The binder covered a mostly helical surface of an HTH-like domain-containing protein from Actinomycetes. Alanine- and leucine-rich patches lay among acidic side chains there, next to a C-terminal loop carrying valines and aromatic rings.

Target sequence: MTLAKYELIEAEKAHHKIARMCTWLEVSRSGYYEWRTRPASATAHRRALLAALVAEIFADSHETYGYRRVHAALARRGEHCSTELVRALMRVTSSEVVYEPTFA

The starting design was a 79-residue minibinder with two helices: NKPLKEVRRISKRETREEMEEVVRRTEEKIERTKSEEEKERLRREAEEILRQMNKKLIIRLAPVTVLYEAAQEKARRNQ

Here is the predicted structure of the unmutated complex.
Amino acid sequence: MTLAKYELIEAEKAHHKIARMCTWLEVSRSGYYEWRTRPASATAHRRALLAALVAEIFADSHETYGYRRVHAALARRGEHCSTELVRALMRVTSSEVVYEPTFA
Amino acid sequence: NKPLKEVRRISKRETREEMEEVVRRTEEKIERTKSEEEKERLRREAEEILRQMNKKLIIRLAPVTVLYEAAQEKARRNQ
């Protein structure tokens, strides 16, 4: 859980002060800065990178690609992983729709 | 974890508010425009801006969601 909180601070640092986010997420600033300088585990780091790539590919397809097409697109980018992992990542990334345009 | 979910909800709401402002400004431009071809251009341009804003937020939050769900799954298995 704490790792997800640090990742959120890093993701939102352009929009909110780090000190404010640390207070809000109930983590220390020193803990955040220490985390920021540590090497992440290879498995956790890779899953996070793949999640961002999956989200990008899916968005670029206008949300039309299934997991097999996303998997093929990852392979074209040199990212080789199981289709089961791609399917799991797509389930995670597709659940976070911010605003569906209603513009006429 | 409640603080994590709340901060993510605020981030999503802030982006939604920015996107709604894009829509509002585009509708004002369309109202002042007589050409139907120019109205459609304005709509297409705004839709692309909105799509990019949504894409950036989803990409930004995807690693957080993956780490959150992994921590939740590990906690359930260790109960």

All structures and effects on binding described here were computed, and none has been checked by experiment. A script made each design by changing the current lead, meaning the best design up to that point. The starting design was the first lead, although its position on the target could not be modeled with confidence. Changed residues always belong to the binder, and target residues are identified as such.

## Design 1: positions 54 and 69

Asn54 to Asp with Glu69 to Arg, versus the current lead: weaker predicted binding. Both changes lay in helix 2, one adding a negative charge and the other reversing one. Neither version had a reliable placement on the target, so no contact explained the loss, and the pair was dropped.

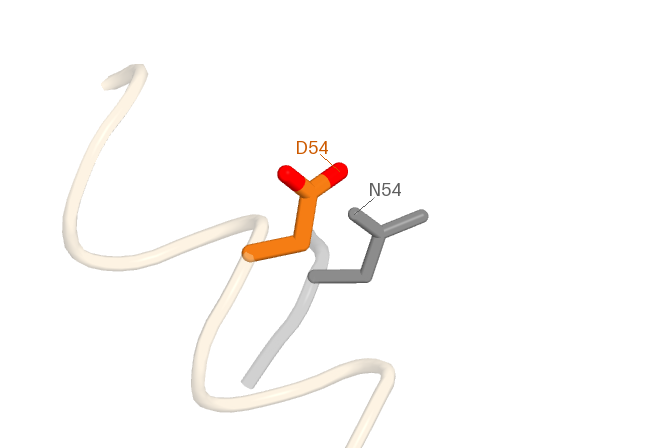
Asn54 to Asp, with the old side chain gray and the new one orange; target residues, blue in close-ups, were too distant to draw here. In every panel, a dashed line is a polar contact in that particular model; a bond that most other predictions lack is treated as absent in the text.

## Design 2: positions 20 and 47

Glu20 to Ile and Glu47 to Pro, when placed in the current lead, shifted predicted binding unfavorably. Helix 1 traded an acid for a branched hydrocarbon, and helix 2 received a proline, which cannot donate a backbone hydrogen bond. A disturbed helix was a plausible cause, but the docking stayed uncertain and the changes were not tested separately.

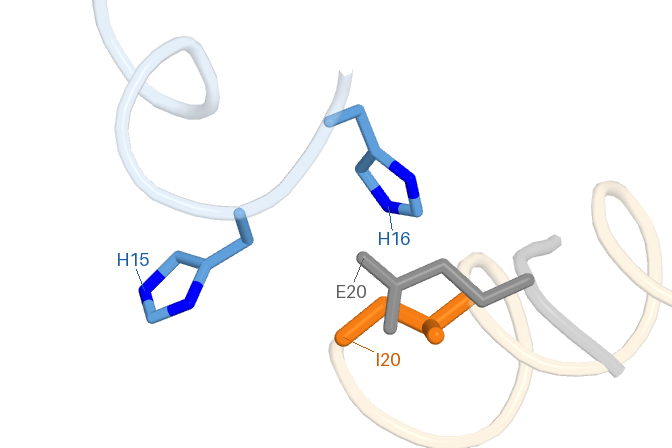
Glu20 to Ile, shown with target His15 and His16.

## Design 3: positions 59 and 62

The effect of Ile59 to Lys and Ala62 to Ser was to reduce modeled target engagement relative to the current lead. These positions sat about a turn apart on helix 2, so together the changes made a nonpolar patch more polar. That may have cost a packing surface, though there were no trustworthy contacts to confirm it.

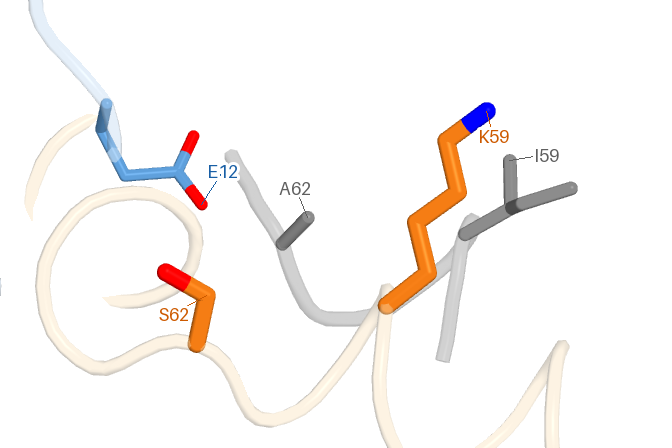
Ile59 to Lys and Ala62 to Ser, shown with target Glu12.

## Design 4: position 57

Leu57 to Gly was predicted to bind more weakly than the current lead. Glycine removed a hydrophobic side chain from helix 2, and its flexible backbone generally makes helices less stable. Either effect could have mattered, and the unsettled model of the complex could not distinguish them.

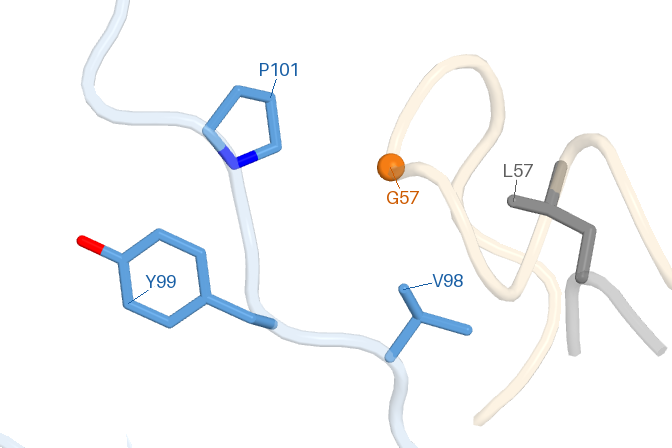
Leu57 to Gly, shown with target Val98, Tyr99 and Pro101.

## Design 5: positions 4 and 7

Putting Leu4 to Met and Val7 to Ser into the current lead moved computed binding in an unfavorable direction. Near the start of helix 1, one nonpolar side chain became more flexible and another became small and polar. What they touched was unclear both before and after, and neither change was kept.

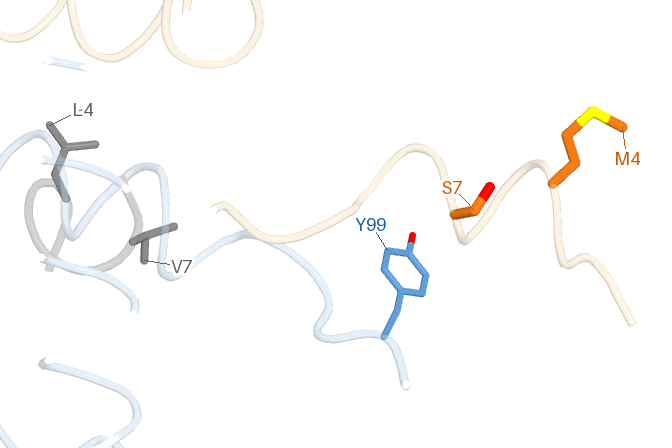
Leu4 to Met and Val7 to Ser, shown with target Tyr99.

## Design 6: positions 1 and 60

With Asn1 to Glu and Arg60 to Phe, expected target engagement fell below that of the current lead. The N-terminal loop gained an acid while helix 2 lost a positive charge. A less positive binder might suit an acidic surface poorly, but without a dependable placement this remained a guess.

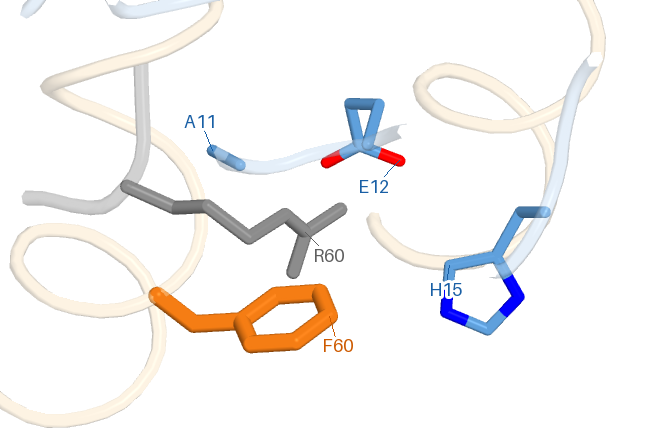
Arg60 to Phe, shown with target Ala11, Glu12 and His15.

## Design 7: position 43

Arg43 to Ile versus the current lead: about equivalent in predicted binding. The arginine in helix 2 had no contacts that could be trusted, whereas the isoleucine rested against target Phe103. A branched hydrocarbon is a reasonable partner for an aromatic ring, but the contact brought no clear advantage, and the starting design remained the lead.

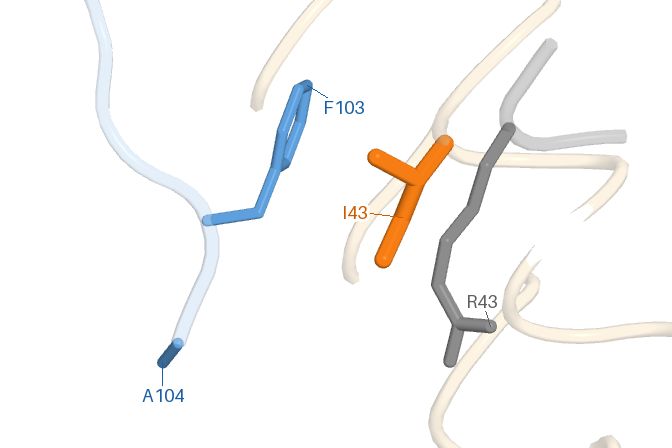
Arg43 to Ile, shown with target Phe103 and Ala104.

## Design 8: positions 4 and 14

Leu4 to Phe and Glu14 to Tyr, once introduced into the current lead, changed predicted binding for the worse. Both put aromatic rings on helix 1. Such rings can help when they have a surface to lie against, but no definite partner emerged for either, and the loss went unexplained.

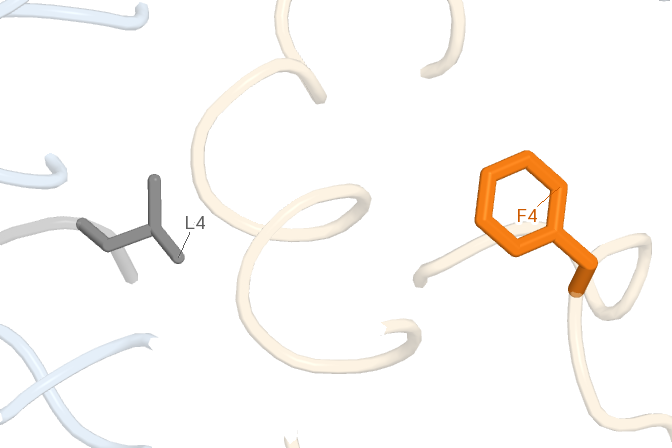
Leu4 to Phe, with no target residue near enough to be drawn.

## Design 9: positions 20 and 61

Glu20 to Met with Leu61 to His lowered modeled engagement relative to the current lead. Helix 1 lost a charge, and helix 2 exchanged an aliphatic side chain for a polar ring. The binder's location was still in doubt, so the result could not be traced to a contact or to either change alone.

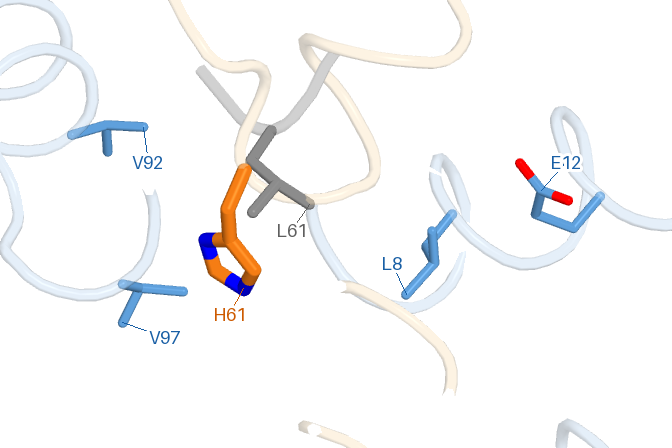
Leu61 to His, shown with target Leu8, Glu12, Val92 and Val97.

## Design 10: position 51

Arg51 to Tyr came out weaker than the current lead in predicted binding. A flexible, positively charged side chain on helix 2 became a stiffer, neutral one. The charge may have been useful near this target's acids, although neither residue could be assigned a partner.

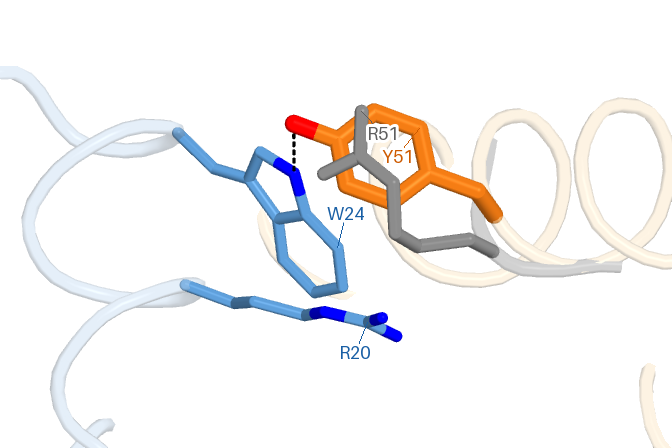
Arg51 to Tyr, shown with target Arg20 and Trp24.

## Design 11: position 68

Tyr68 to Gln, when made in the current lead, shifted computed binding unfavorably. Glutamine could still form hydrogen bonds from this late part of helix 2, but it lacked tyrosine's broad ring. Lost packing area was one possible reason, which the models were too uncertain to confirm.

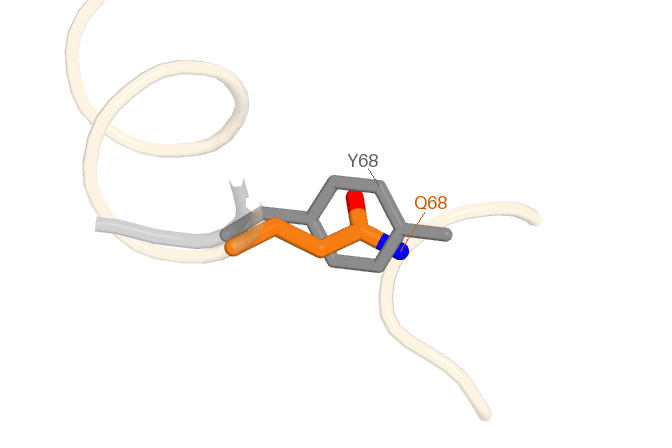
Tyr68 to Gln, with no target residue within drawing distance.

## Design 12: position 62

The effect of Ala62 to Asp on predicted engagement was a reduction from the current lead. Aspartate is costly to bury and favors helices less than alanine does. No firm contacts were available, but this result and the earlier serine design were both consistent with a preference for a nonpolar residue at this point in helix 2.

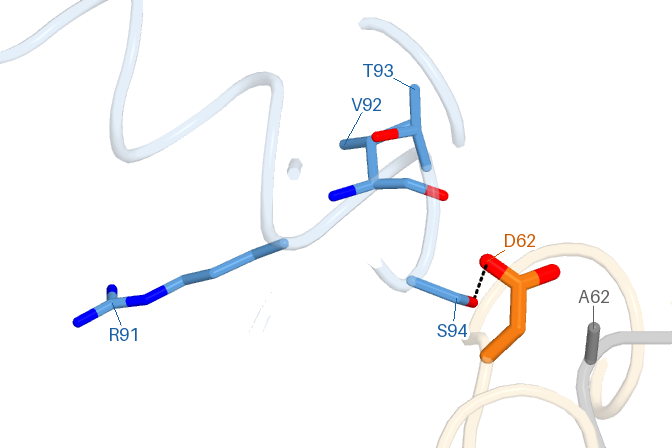
Ala62 to Asp, shown with target Arg91, Val92, Thr93 and Ser94.

## Design 13: position 60

Arg60 to Tyr versus the current lead: weaker expected binding. As in design 6, an aromatic ring replaced this helix 2 arginine, now with no accompanying change. The two results suggested that arginine's charge or reach was useful, though neither gave a clear picture of the complex. The starting design was still the lead.

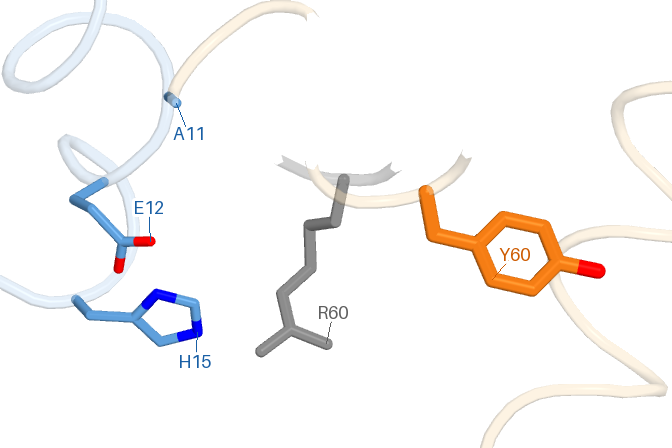
Arg60 to Tyr, shown with target Ala11, Glu12 and His15.

## Design 14: position 54

Asn54 to Arg, when placed in the current lead, shifted predicted binding favorably. With asparagine, the binder had no well-defined position. With arginine, helix 2 reached the target's C-terminal loop, the new side chain lying against target Val98 and forming a salt bridge with target Glu100.

Arginine probably suited this loop because it combines a hydrocarbon stem for packing with a positive tip for pairing with an acid. The short, negative aspartate of design 1 would have supplied neither, though it had been tried only alongside another change. Arg54 was carried forward in the new lead.

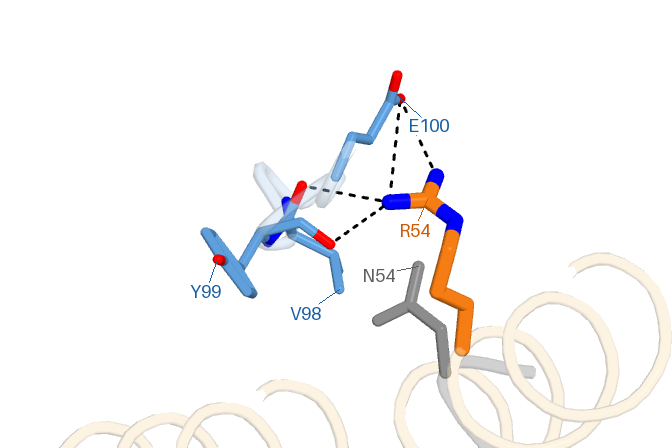
Asn54 to Arg, shown with target Val98, Tyr99 and Glu100.

## Design 15: position 67

Leu67 to Asp sharply reduced modeled engagement relative to the current lead. The leucine, late in helix 2, had nestled against target Ala44, His45 and Ala48. With aspartate there, the binder could no longer be placed reliably. A short, charged side chain was probably a poor cover for the alanine methyl groups, and Leu67 was retained.

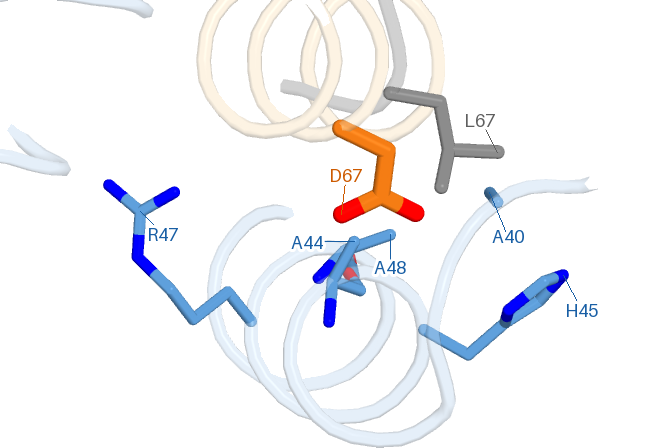
Leu67 to Asp, shown with target Ala40, Ala44, His45, Arg47 and Ala48.

## Design 16: position 72

Gln72 to Glu versus the current lead: far stronger predicted binding. The glutamine, near the end of helix 2, had made no consistent contact, and the glutamate only grazed target Met1 and Ala4. However, the binder as a whole shifted on the target. On helix 1, binder Val7 came to rest against target Glu12, and binder Arg8 gained hydrogen bonding to target Ser95, including its backbone. In exchange, binder Lys12 lost its hydrogen bond to the backbone of target Val97, and binder Met19 and Glu20 left target Tyr99.

The new negative charge may have been favored near the target's N-terminus, or the benefit may have come from the altered seating. The light local contacts did not explain so large a gain. This design, carrying Arg54 and Glu72, became the lead.

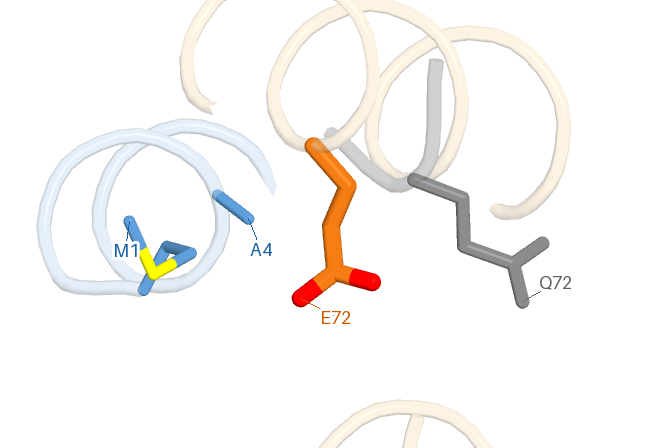
Gln72 to Glu, shown with target Met1 and Ala4.

## Design 17: position 67

Leu67 to Phe, when introduced into the current lead, caused a large unfavorable shift in computed binding. In that lead the leucine lay against target Glu7, Ala44 and Ala48, while the phenylalanine version had no dependable docking. Since both a small acid and a large hydrophobic ring fared badly, the site appeared to need leucine's size and shape as well as its nonpolar character. The change was discarded.

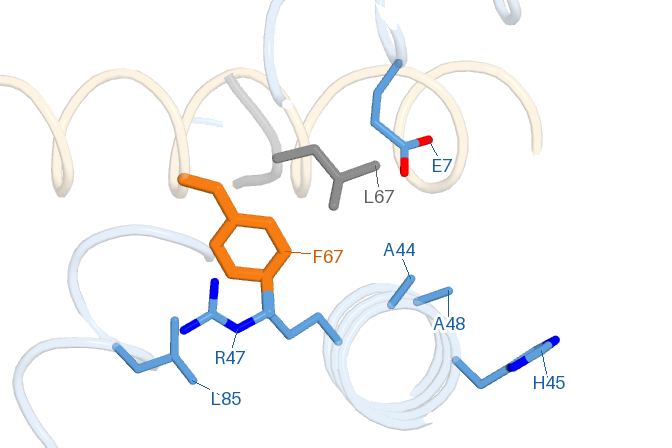
Leu67 to Phe, shown with target Glu7, Ala44, His45, Arg47, Ala48 and Leu85.

## Design 18: position 62

With Ala62 to Val, predicted engagement dropped far below that of the current lead. The alanine had only brushed target Ala51, Ala55, Val92, Thr93 and Glu96. Valine pressed against those same residues, but binder Ile58, a turn away on helix 2, lost its packing with target Val97.

The extra bulk may have propped the surfaces apart, and valine is also less comfortable in a helix. Together with the serine and aspartate designs, this pointed to a site for a side chain both small and nonpolar. Ala62 stayed.

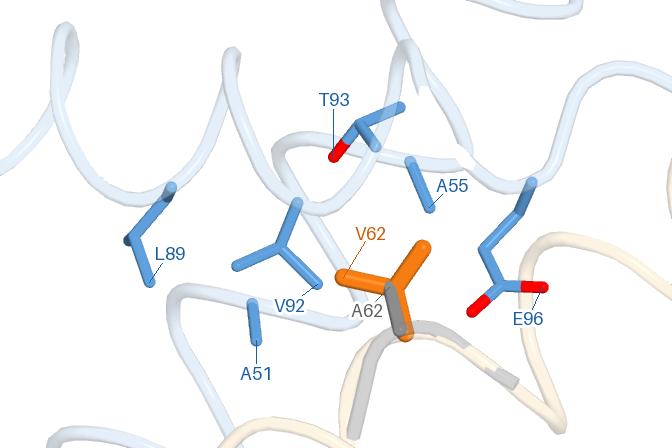
Ala62 to Val, shown with target Ala51, Ala55, Leu89, Val92, Thr93 and Glu96.

## Design 19: positions 43 and 63

Arg43 to Val with Pro63 to Val gave stronger predicted binding than the current lead. Both helix 2 positions made less contact afterward. Arg43 had leaned on target Phe103, which Val43 only skimmed, and Pro63 had met target Ala48 and Ala52, of which Val63 kept only Ala52. On helix 1, binder Ser11 gained a hydrogen bond to target Glu12, and binder Met19 and Glu20 returned to target Tyr99, while binder Arg8 and Lys12 lost their hydrogen bonds to target Ser95.

Removing a proline may have made helix 2 more regular and let both helices settle differently. Neither valine was tried alone, however, so the gain belonged to the pair, and both were kept.

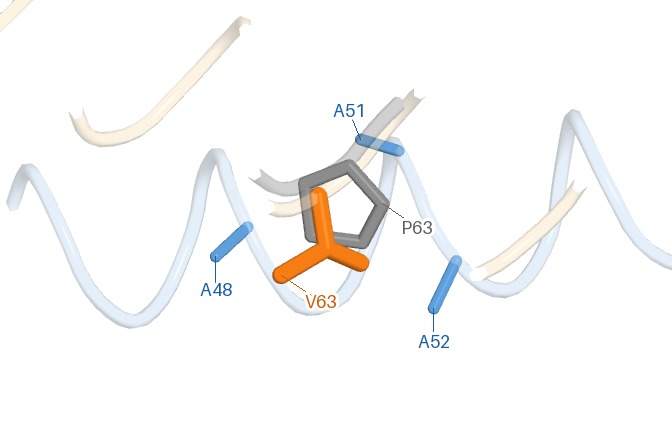
Pro63 to Val, shown with target Ala48, Ala51 and Ala52.

## The final design

Design 19 was the best overall. It differed from the start by Arg43 to Val, Asn54 to Arg, Pro63 to Val and Gln72 to Glu. Its predicted binding was far better than that of the starting design, and its interface was modeled with confidence.

Final sequence: NKPLKEVRRISKRETREEMEEVVRRTEEKIERTKSEEEKERLVREAEEILRQMRKKLIIRLAVVTVLYEAAEEKARRNQ

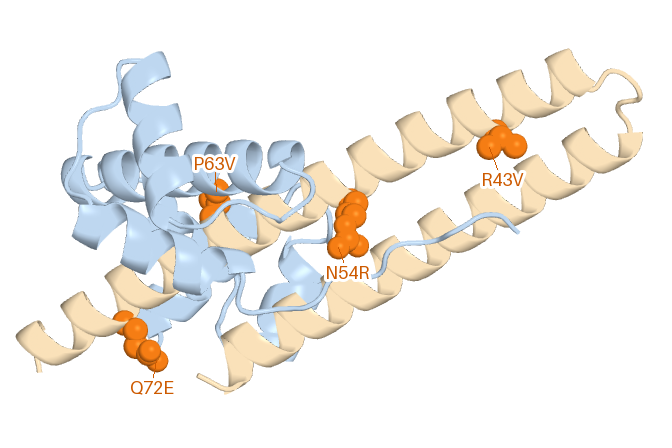
The whole final complex, with the target pale blue, the binder pale orange and the side chains that differ from the start as orange spheres.

## What this target wants from a binder

The predictions favored long, positive side chains facing the target's acids. The best-supported case was binder Arg54, which in the final model formed a salt bridge with target Glu63, hydrogen-bonded to the backbone of target Val98 and Tyr99, and lay against target Val98 and Glu100. Binder Arg60 paired with target Glu12, binder Lys55 with target Glu56 and Asp60, and binder Arg8 and Lys12 with target Glu96.

Against the target's helices, the models favored nonpolar side chains of closely matched size: leucine at binder position 67, over target Ala44 and Ala48, and alanine at 62. Binder Ile59, Val63, Val64 and Tyr68 extended this packing, as did Val7 on helix 1. Along the target's C-terminal loop, binder Leu57 covered target Val98, binder Met19 and Glu20 met target Tyr99, and binder Val23, Ala46, Glu47 and Leu50 gathered around target Phe103. Most of these supporting positions were never changed singly, so their importance was largely inferred from the structure.

The predictions also favored glutamate at binder position 72 and the valines at 43 and 63 taken together, despite their modest direct contacts. They argued against an acid or an aromatic ring at 67, added bulk or polarity at 62, aromatic replacements for Arg51 or Arg60, and trimming the side chains of Leu57 or Tyr68.